# Side-chain replacements in a nanobody against a PqqD family protein

The site on this PqqD family protein, from a Xanthomonadales bacterium, posed a mixed chemical problem. An exposed strand offered backbone hydrogen bonds, while neighboring helices presented hydrocarbon interspersed with carboxylates. A binder had to cover nonpolar surface without stranding the charged groups beside it.

Target sequence: MAIGEVNQGGCFELLPGVVWQPLDDGVMLLDTAKGQYFELNPSGSRMFELLLRESSVAAVAERLLIEFDTDLAQLRPDLDALIEELEQAALIRPVRPAESRS

Starting nanobody (VHH) sequence: QVQLQESGGGLVQAGGSLRLSCAASGRTLSSLGVGWYRQAPGKERELVATIDSYGDPKYADSVRGRFTIARDNAKNTVYLQMNSLNPEDTAVYYCNARGQFLRSAPEDDYWGQGTQVTVSS

Numbering is sequential along each chain, not by an antibody scheme. All structures and outcomes came from computational prediction, and none was measured. Each candidate was built on the running best and compared with it.

In the starting model, the binder's CDR3 followed the target strand from Y37 to E39 and set F101 and L102 against nearby nonpolar side chains. CDR1 and CDR2 met the target around D78, E84 and Q88.

## 1. T28S

T28S ranked about level with the starting design and was not kept. This CDR1 threonine had no steady contact with the target, so its methyl group had no evident role in the interface. The serine variant could not be placed reliably, which left its contacts unknown.

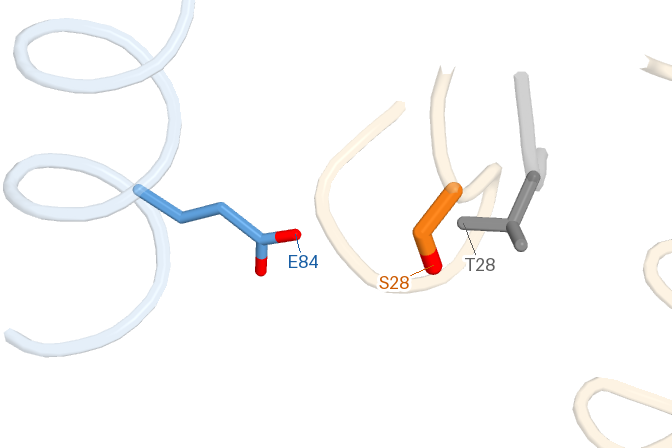
T28S near target E84, with the old side chain in gray, the new one in orange and target residues in blue. Only one of the repeated predictions is pictured each time, with dashes for its possible hydrogen bonds; the text goes by what most predictions agree on, which may be fewer bonds.

## 2. Y54I + Q100L + R103K

Y54I + Q100L + R103K ranked worse. In CDR2, Y54 had rested against target P77 and hydrogen-bonded to D78, a bond that isoleucine's side chain cannot make. The CDR3 residues Q100 and R103 had bonded through backbone to target E85 and E39. No dependable complex emerged, and blame could not be apportioned.

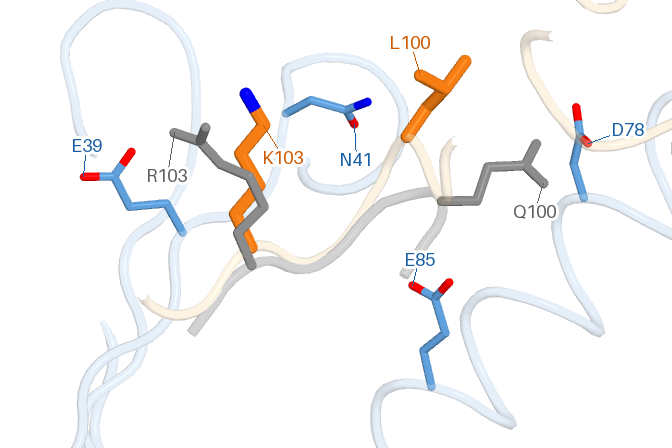
R103K and Q100L with target E39, N41, D78 and E85.

## 3. F101D

The calculation disfavored F101D. The CDR3 ring had lain among target G44, M47, L82, D78 and E85. The variant's placement was uncertain, but aspartate would remove that nonpolar cover and bring negative charge close to carboxylates, a plausible cause of the decline.

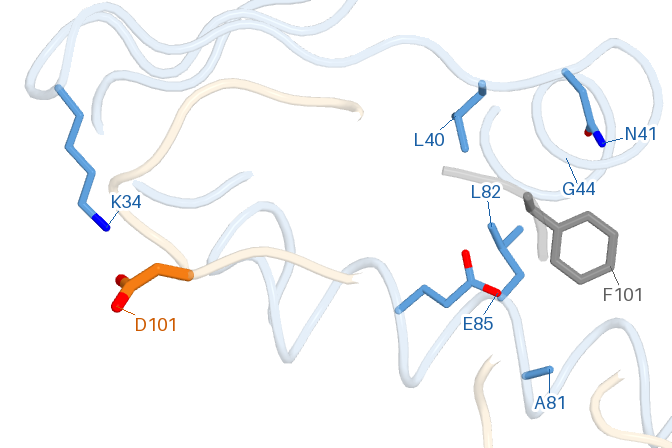
F101D, laid onto the earlier design's pose, with target N41, G44, L82 and E85.

## 4. S31Y + L102V + R103S

S31Y + L102V + R103S came out behind in the prediction. Binder L102 had covered target F38, L40, L86 and L91, while R103 paired with the backbone of target E39 and S31, in CDR1, touched target E84. Valine's shorter reach may have mattered, but the geometry was unresolved and the replacements were inseparable.

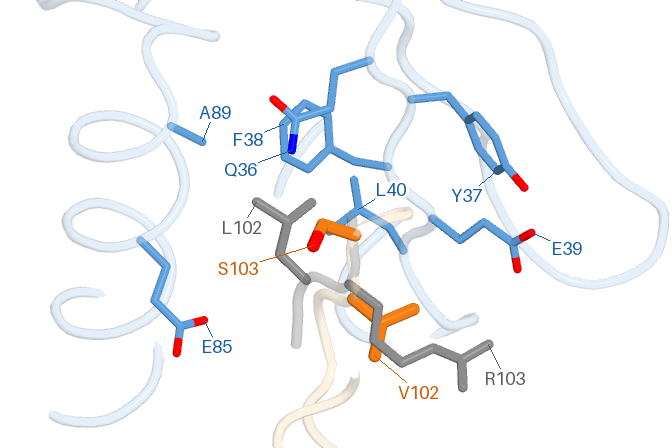
L102V and R103S with target F38, E39, L40 and E85.

## 5. A105G

A105G made no appreciable difference to the ranking, and the starting design remained the running best. The CDR3 alanine had leaned against target Y37 and paired with its backbone, whereas glycine only grazed it. That attachment therefore seemed dispensable here.

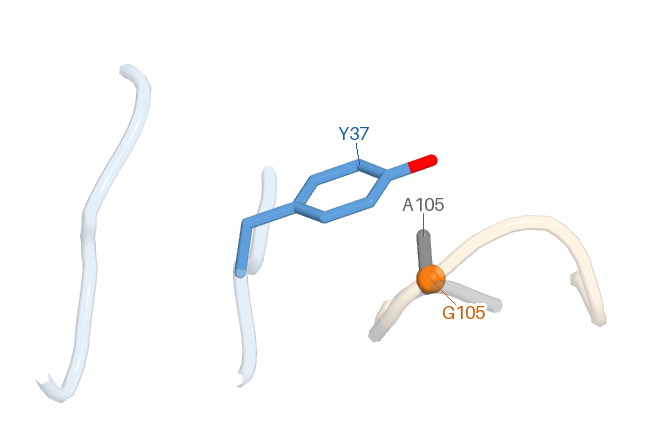
A105G beside target Y37.

## 6. T28S + Q100K + A105V

T28S + Q100K + A105V ranked better and became the running best. K100 kept the backbone bond to target E85, added one to N41 and formed a salt bridge with D78, a natural partner for lysine. V105 retained the pairing with target Y37, gained a backbone bond to Q36 and reached E39, as did the side chain of binder R103. S28 stayed out of steady contact, suggesting that the gain arose in CDR3, though from which replacement was unclear.

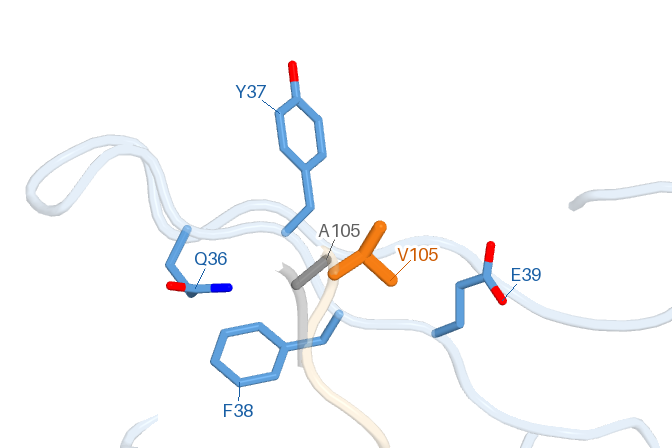
A105V with target Q36, Y37, F38 and E39.

## 7. S31F + F101H + V105I

S31F + F101H + V105I was disfavored. Binder S31 had been hydrogen-bonding to target E84, which a phenyl ring cannot do. Histidine offered target M47 and L82 a smaller, more polar ring, and isoleucine added bulk beside target Y37. These liabilities were conjectural, since the model settled on no clear arrangement.

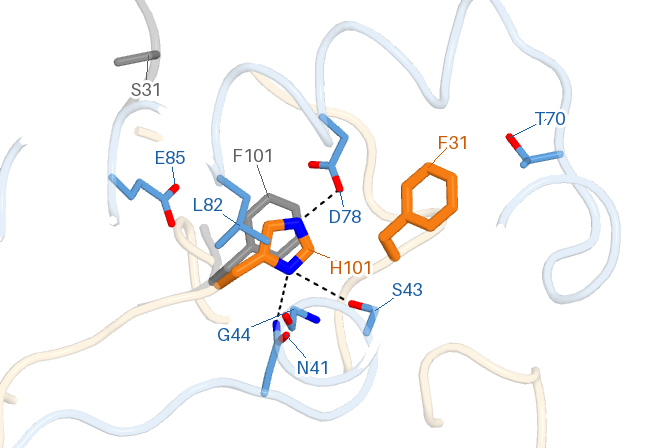
F101H and S31F with target N41, G44, D78, L82 and E85.

## 8. S53I

S53I came out ahead in the prediction and was carried forward. The CDR2 serine had made no lasting contact, while isoleucine brushed target D78 and A81. Extra hydrocarbon beside the helix may have helped, although such light contact explained the gain only in part.

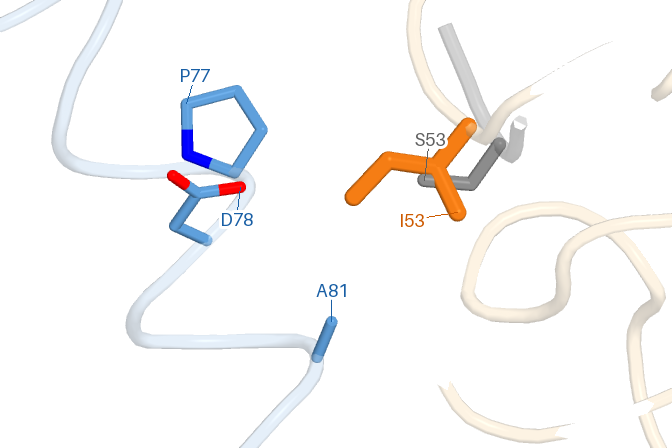
S53I near target P77, D78 and A81.

## 9. I53K + L102V + S104Y

I53K + L102V + S104Y ranked worse. K53 formed a salt bridge with target E84, and Y104 touched Q36 as well as F38, but V102 no longer reached L91. Binder Y54 and V105 also lost their bonds to target D78 and Q36, and R103 its side-chain contact with E39. The new charge pair apparently did not offset these losses.

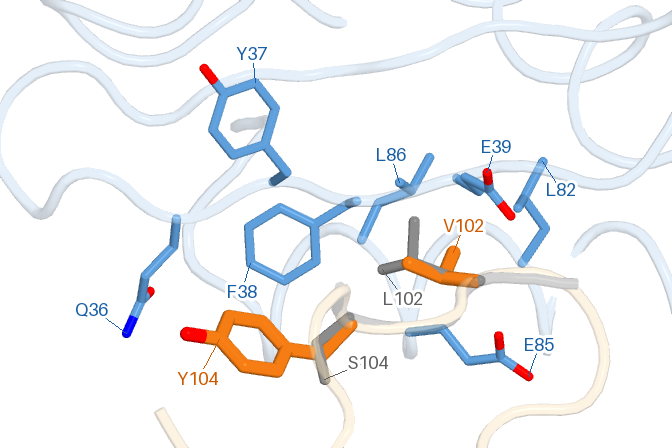
L102V and S104Y with target Q36, F38, E85 and L86.

## 10. L102F + S104A

L102F + S104A fell far behind the running best. Both original residues had touched target F38, with the leucine extending to L40, L86 and L91. Phenylalanine kept the nonpolar character but was broader and more rigid, and alanine removed a hydroxyl. The loop may have accommodated them poorly, but no trustworthy structure was available to check.

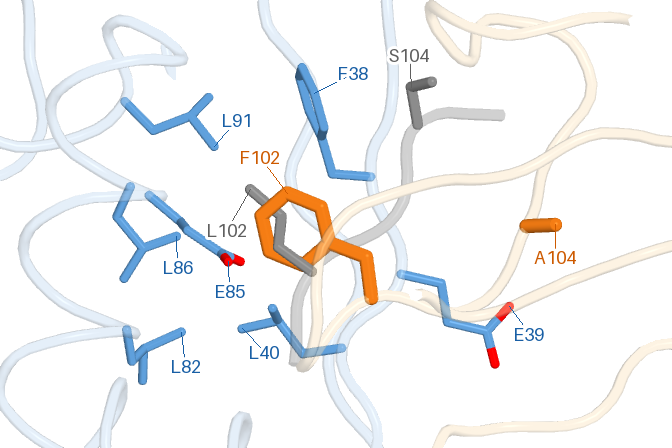
L102F and S104A with target F38, L40, L86 and L91.

## 11. S31P + D108E

The calculation favored S31P + D108E, which became the running best. P31 extended the serine's contacts with target A81 and E84 to E85, and may have stiffened CDR1. In CDR3, E108 just reached target Q36, where aspartate had no steady partner. Binder R27 regained a hydrogen bond to target Q88, while V105 lost its bond to Q36. Neither replacement was tested alone.

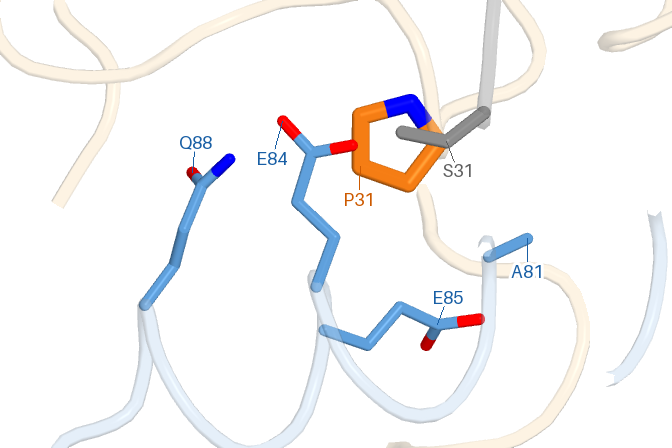
S31P with target A81, E84, E85 and Q88.

## 12. K100S + L102H + S104D

K100S + L102H + S104D ranked far worse, and the binder's position became uncertain. Serine could not sustain the salt bridge to target D78, histidine brought polarity to the patch around L40 and L86, and aspartate put a charge beside F38 on an already acidic face. Any of these could have contributed.

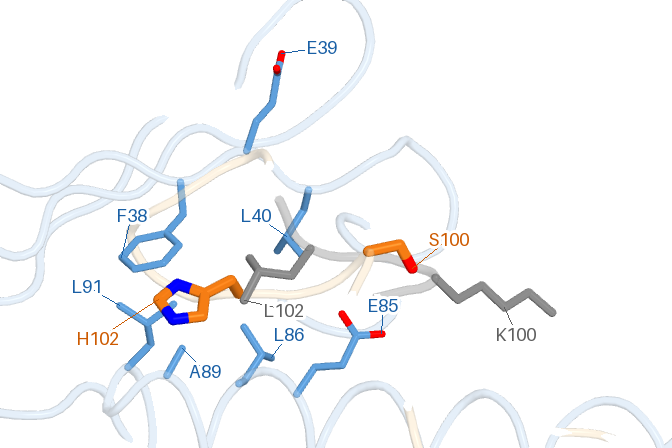
L102H and K100S, laid onto the earlier design's pose, with target F38, L40, E85 and L86.

## 13. P31N + F101Y

P31N + F101Y came out behind. Y101 reproduced the phenylalanine's contacts, with no new bond from its hydroxyl. N31 hydrogen-bonded to target E84 but gave up A81 and E85, and binder S30 lost its own bond to E84. Either reduced CDR1 contact or the cost of enclosing a hydroxyl could explain the result.

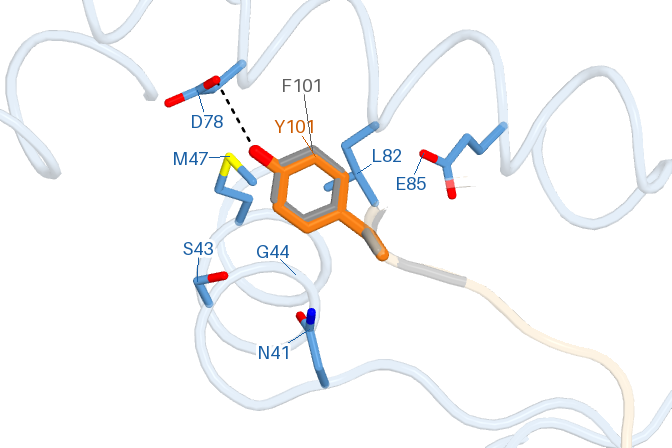
F101Y with target N41, G44, M47, D78 and L82.

## 14. L102F + S104A + V105G

L102F + S104A + V105G ranked far better and became the running best. The binder shifted on the target. F102 covered target F38, L40, L86 and L91 but left E85, and A104 and G105 made no steady contact. CDR1 took over the strand: binder G26 paired with the backbone of target Y37, while R27 left Q88 to lie against Y37 and form a salt bridge with E39. Binder S30 lost its bond to target E84.

L102F + S104A had fared very poorly in candidate 10, and glycine at 105 had been neutral in candidate 5. Releasing the strand at 105 may have allowed an arrangement that suited the larger ring, although S31P + D108E had also been added since candidate 10.

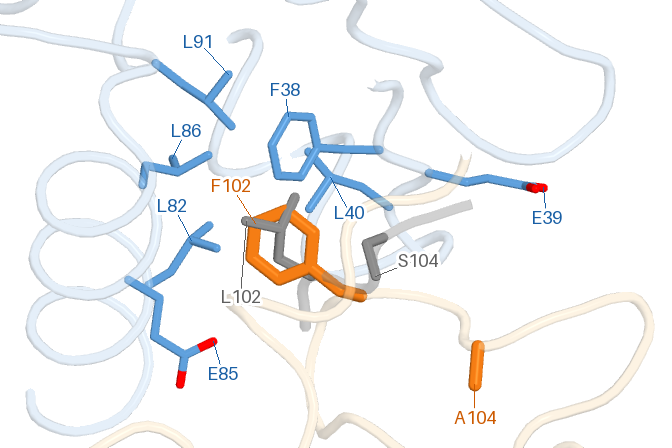
L102F and S104A with target F38, L40, L82, L86 and L91.

## 15. R27L + I53F + F101L

The calculation strongly disfavored R27L + I53F + F101L. Leucine at 27 could not preserve the salt bridge with target E39. Phenylalanine added bulk where I53 now met target E85, and leucine at 101 offered less surface to M47, A81 and L82. With no credible placement, these effects could not be separated.

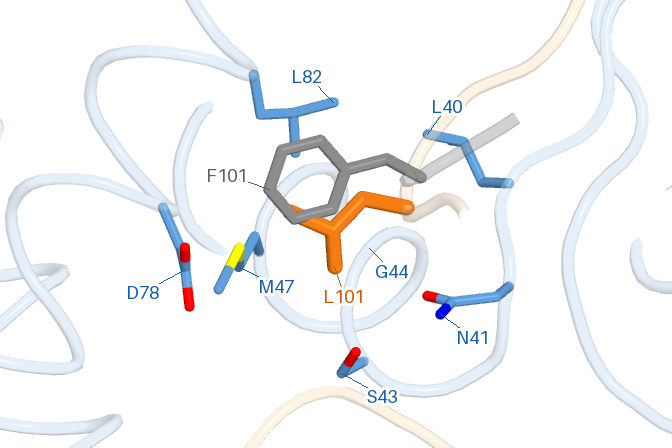
F101L with target G44, M47, D78 and L82.

## 16. L32Y + K100L

L32Y + K100L came out far behind and yielded no well-defined complex. Leucine at 100 removed the positive charge paired with target D78, a likely cost. L32 in CDR1 had no steady target contact, but tyrosine there might have disturbed the binder's own loops.

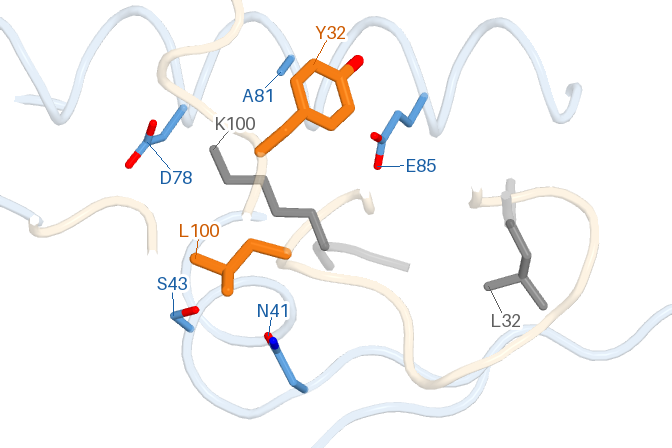
K100L and L32Y with target N41, D78, A81 and E85.

## 17. K100Y + F102H

K100Y + F102H ranked far worse. Tyrosine could not replace the salt bridge to target D78, and histidine was a more polar partner for F38, L40, L86 and L91. Both mismatches were inferred from the running best, because the variant's own geometry was unreliable.

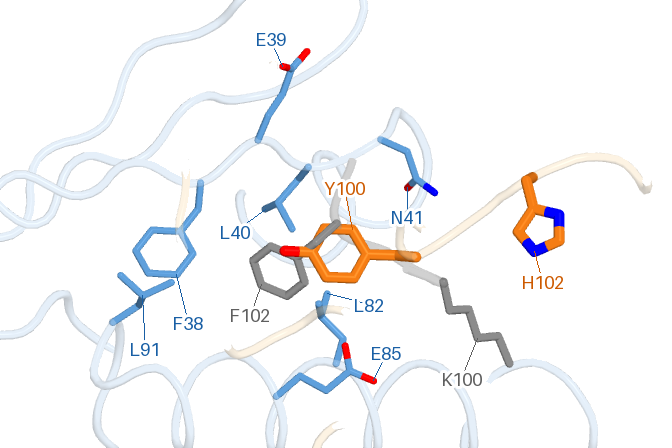
K100Y and F102H, laid onto the earlier design's pose, with target F38, L40, N41 and L91.

## 18. R27Y + R103Y

R27Y + R103Y was heavily disfavored. Y27 still lay against target Y37, and Y103 kept the backbone pairing with E39 and added contact with L40. However, the salt bridges from binder R27 to E39 and from R103 to D25 and E39 disappeared, and F102 lost touch with target L91. Aromatic contact seemed a poor substitute for charge pairing here.

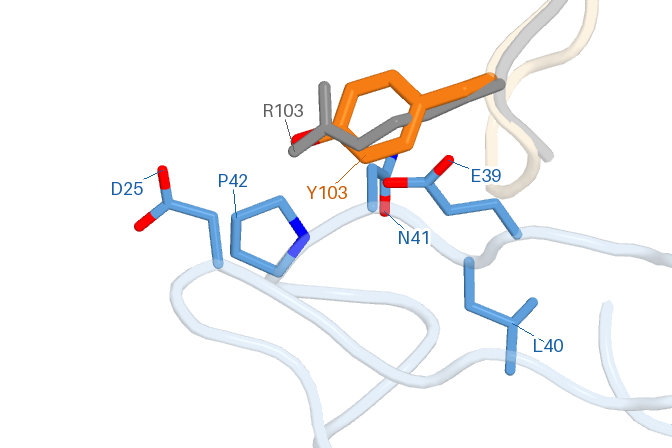
R103Y with target D25, E39, L40 and N41.

## The overall best and what the target favored

Candidate 14 was the overall best. It ranked far better than the start and had a confidently predicted interface, though whether it binds is unknown. Relative to the start, it carried T28S + S31P + S53I + Q100K + L102F + S104A + A105G + D108E.

Final nanobody sequence: QVQLQESGGGLVQAGGSLRLSCAASGRSLSPLGVGWYRQAPGKERELVATIDIYGDPKYADSVRGRFTIARDNAKNTVYLQMNSLNPEDTAVYYCNARGKFFRAGPEEDYWGQGTQVTVSS

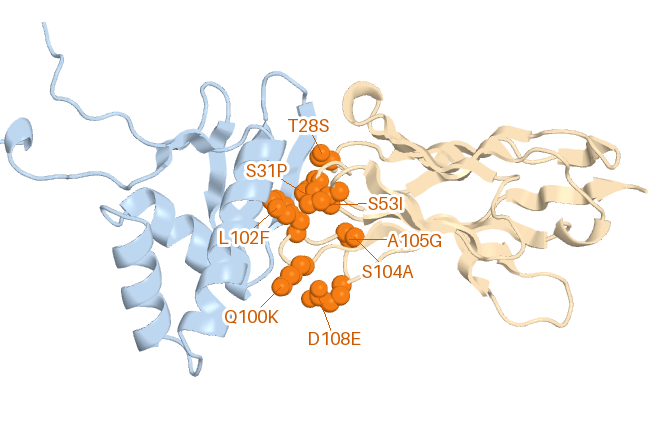
The final complex, with the target in pale blue, the binder in pale orange and side chains that differ from the start as orange spheres.

The predictions favored a nonpolar center flanked by positive charge. Binder F101 covered target G44, M47, A81 and L82, while F102 covered F38, L40, L86 and L91, its ring being favored only alongside small residues at 104 and 105 in the shifted arrangement. Around them, binder K100 paired with target D78, R103 with D25 and E39, and R27 with E39.

Backbone bonds held the strand, linking binder G26 and S28 to target Y37, R103 to E39, and F101 to N41. Binder P31 added contact with target F38, while I53 and Y54 lined the helix at E84, E85 and Q88.

The calculation argued most directly against an acidic residue at binder position 101. On evidence from combined replacements, it also disfavored smaller or more polar side chains at 101 and 102, and the loss of positive charge at 27, 100 or 103.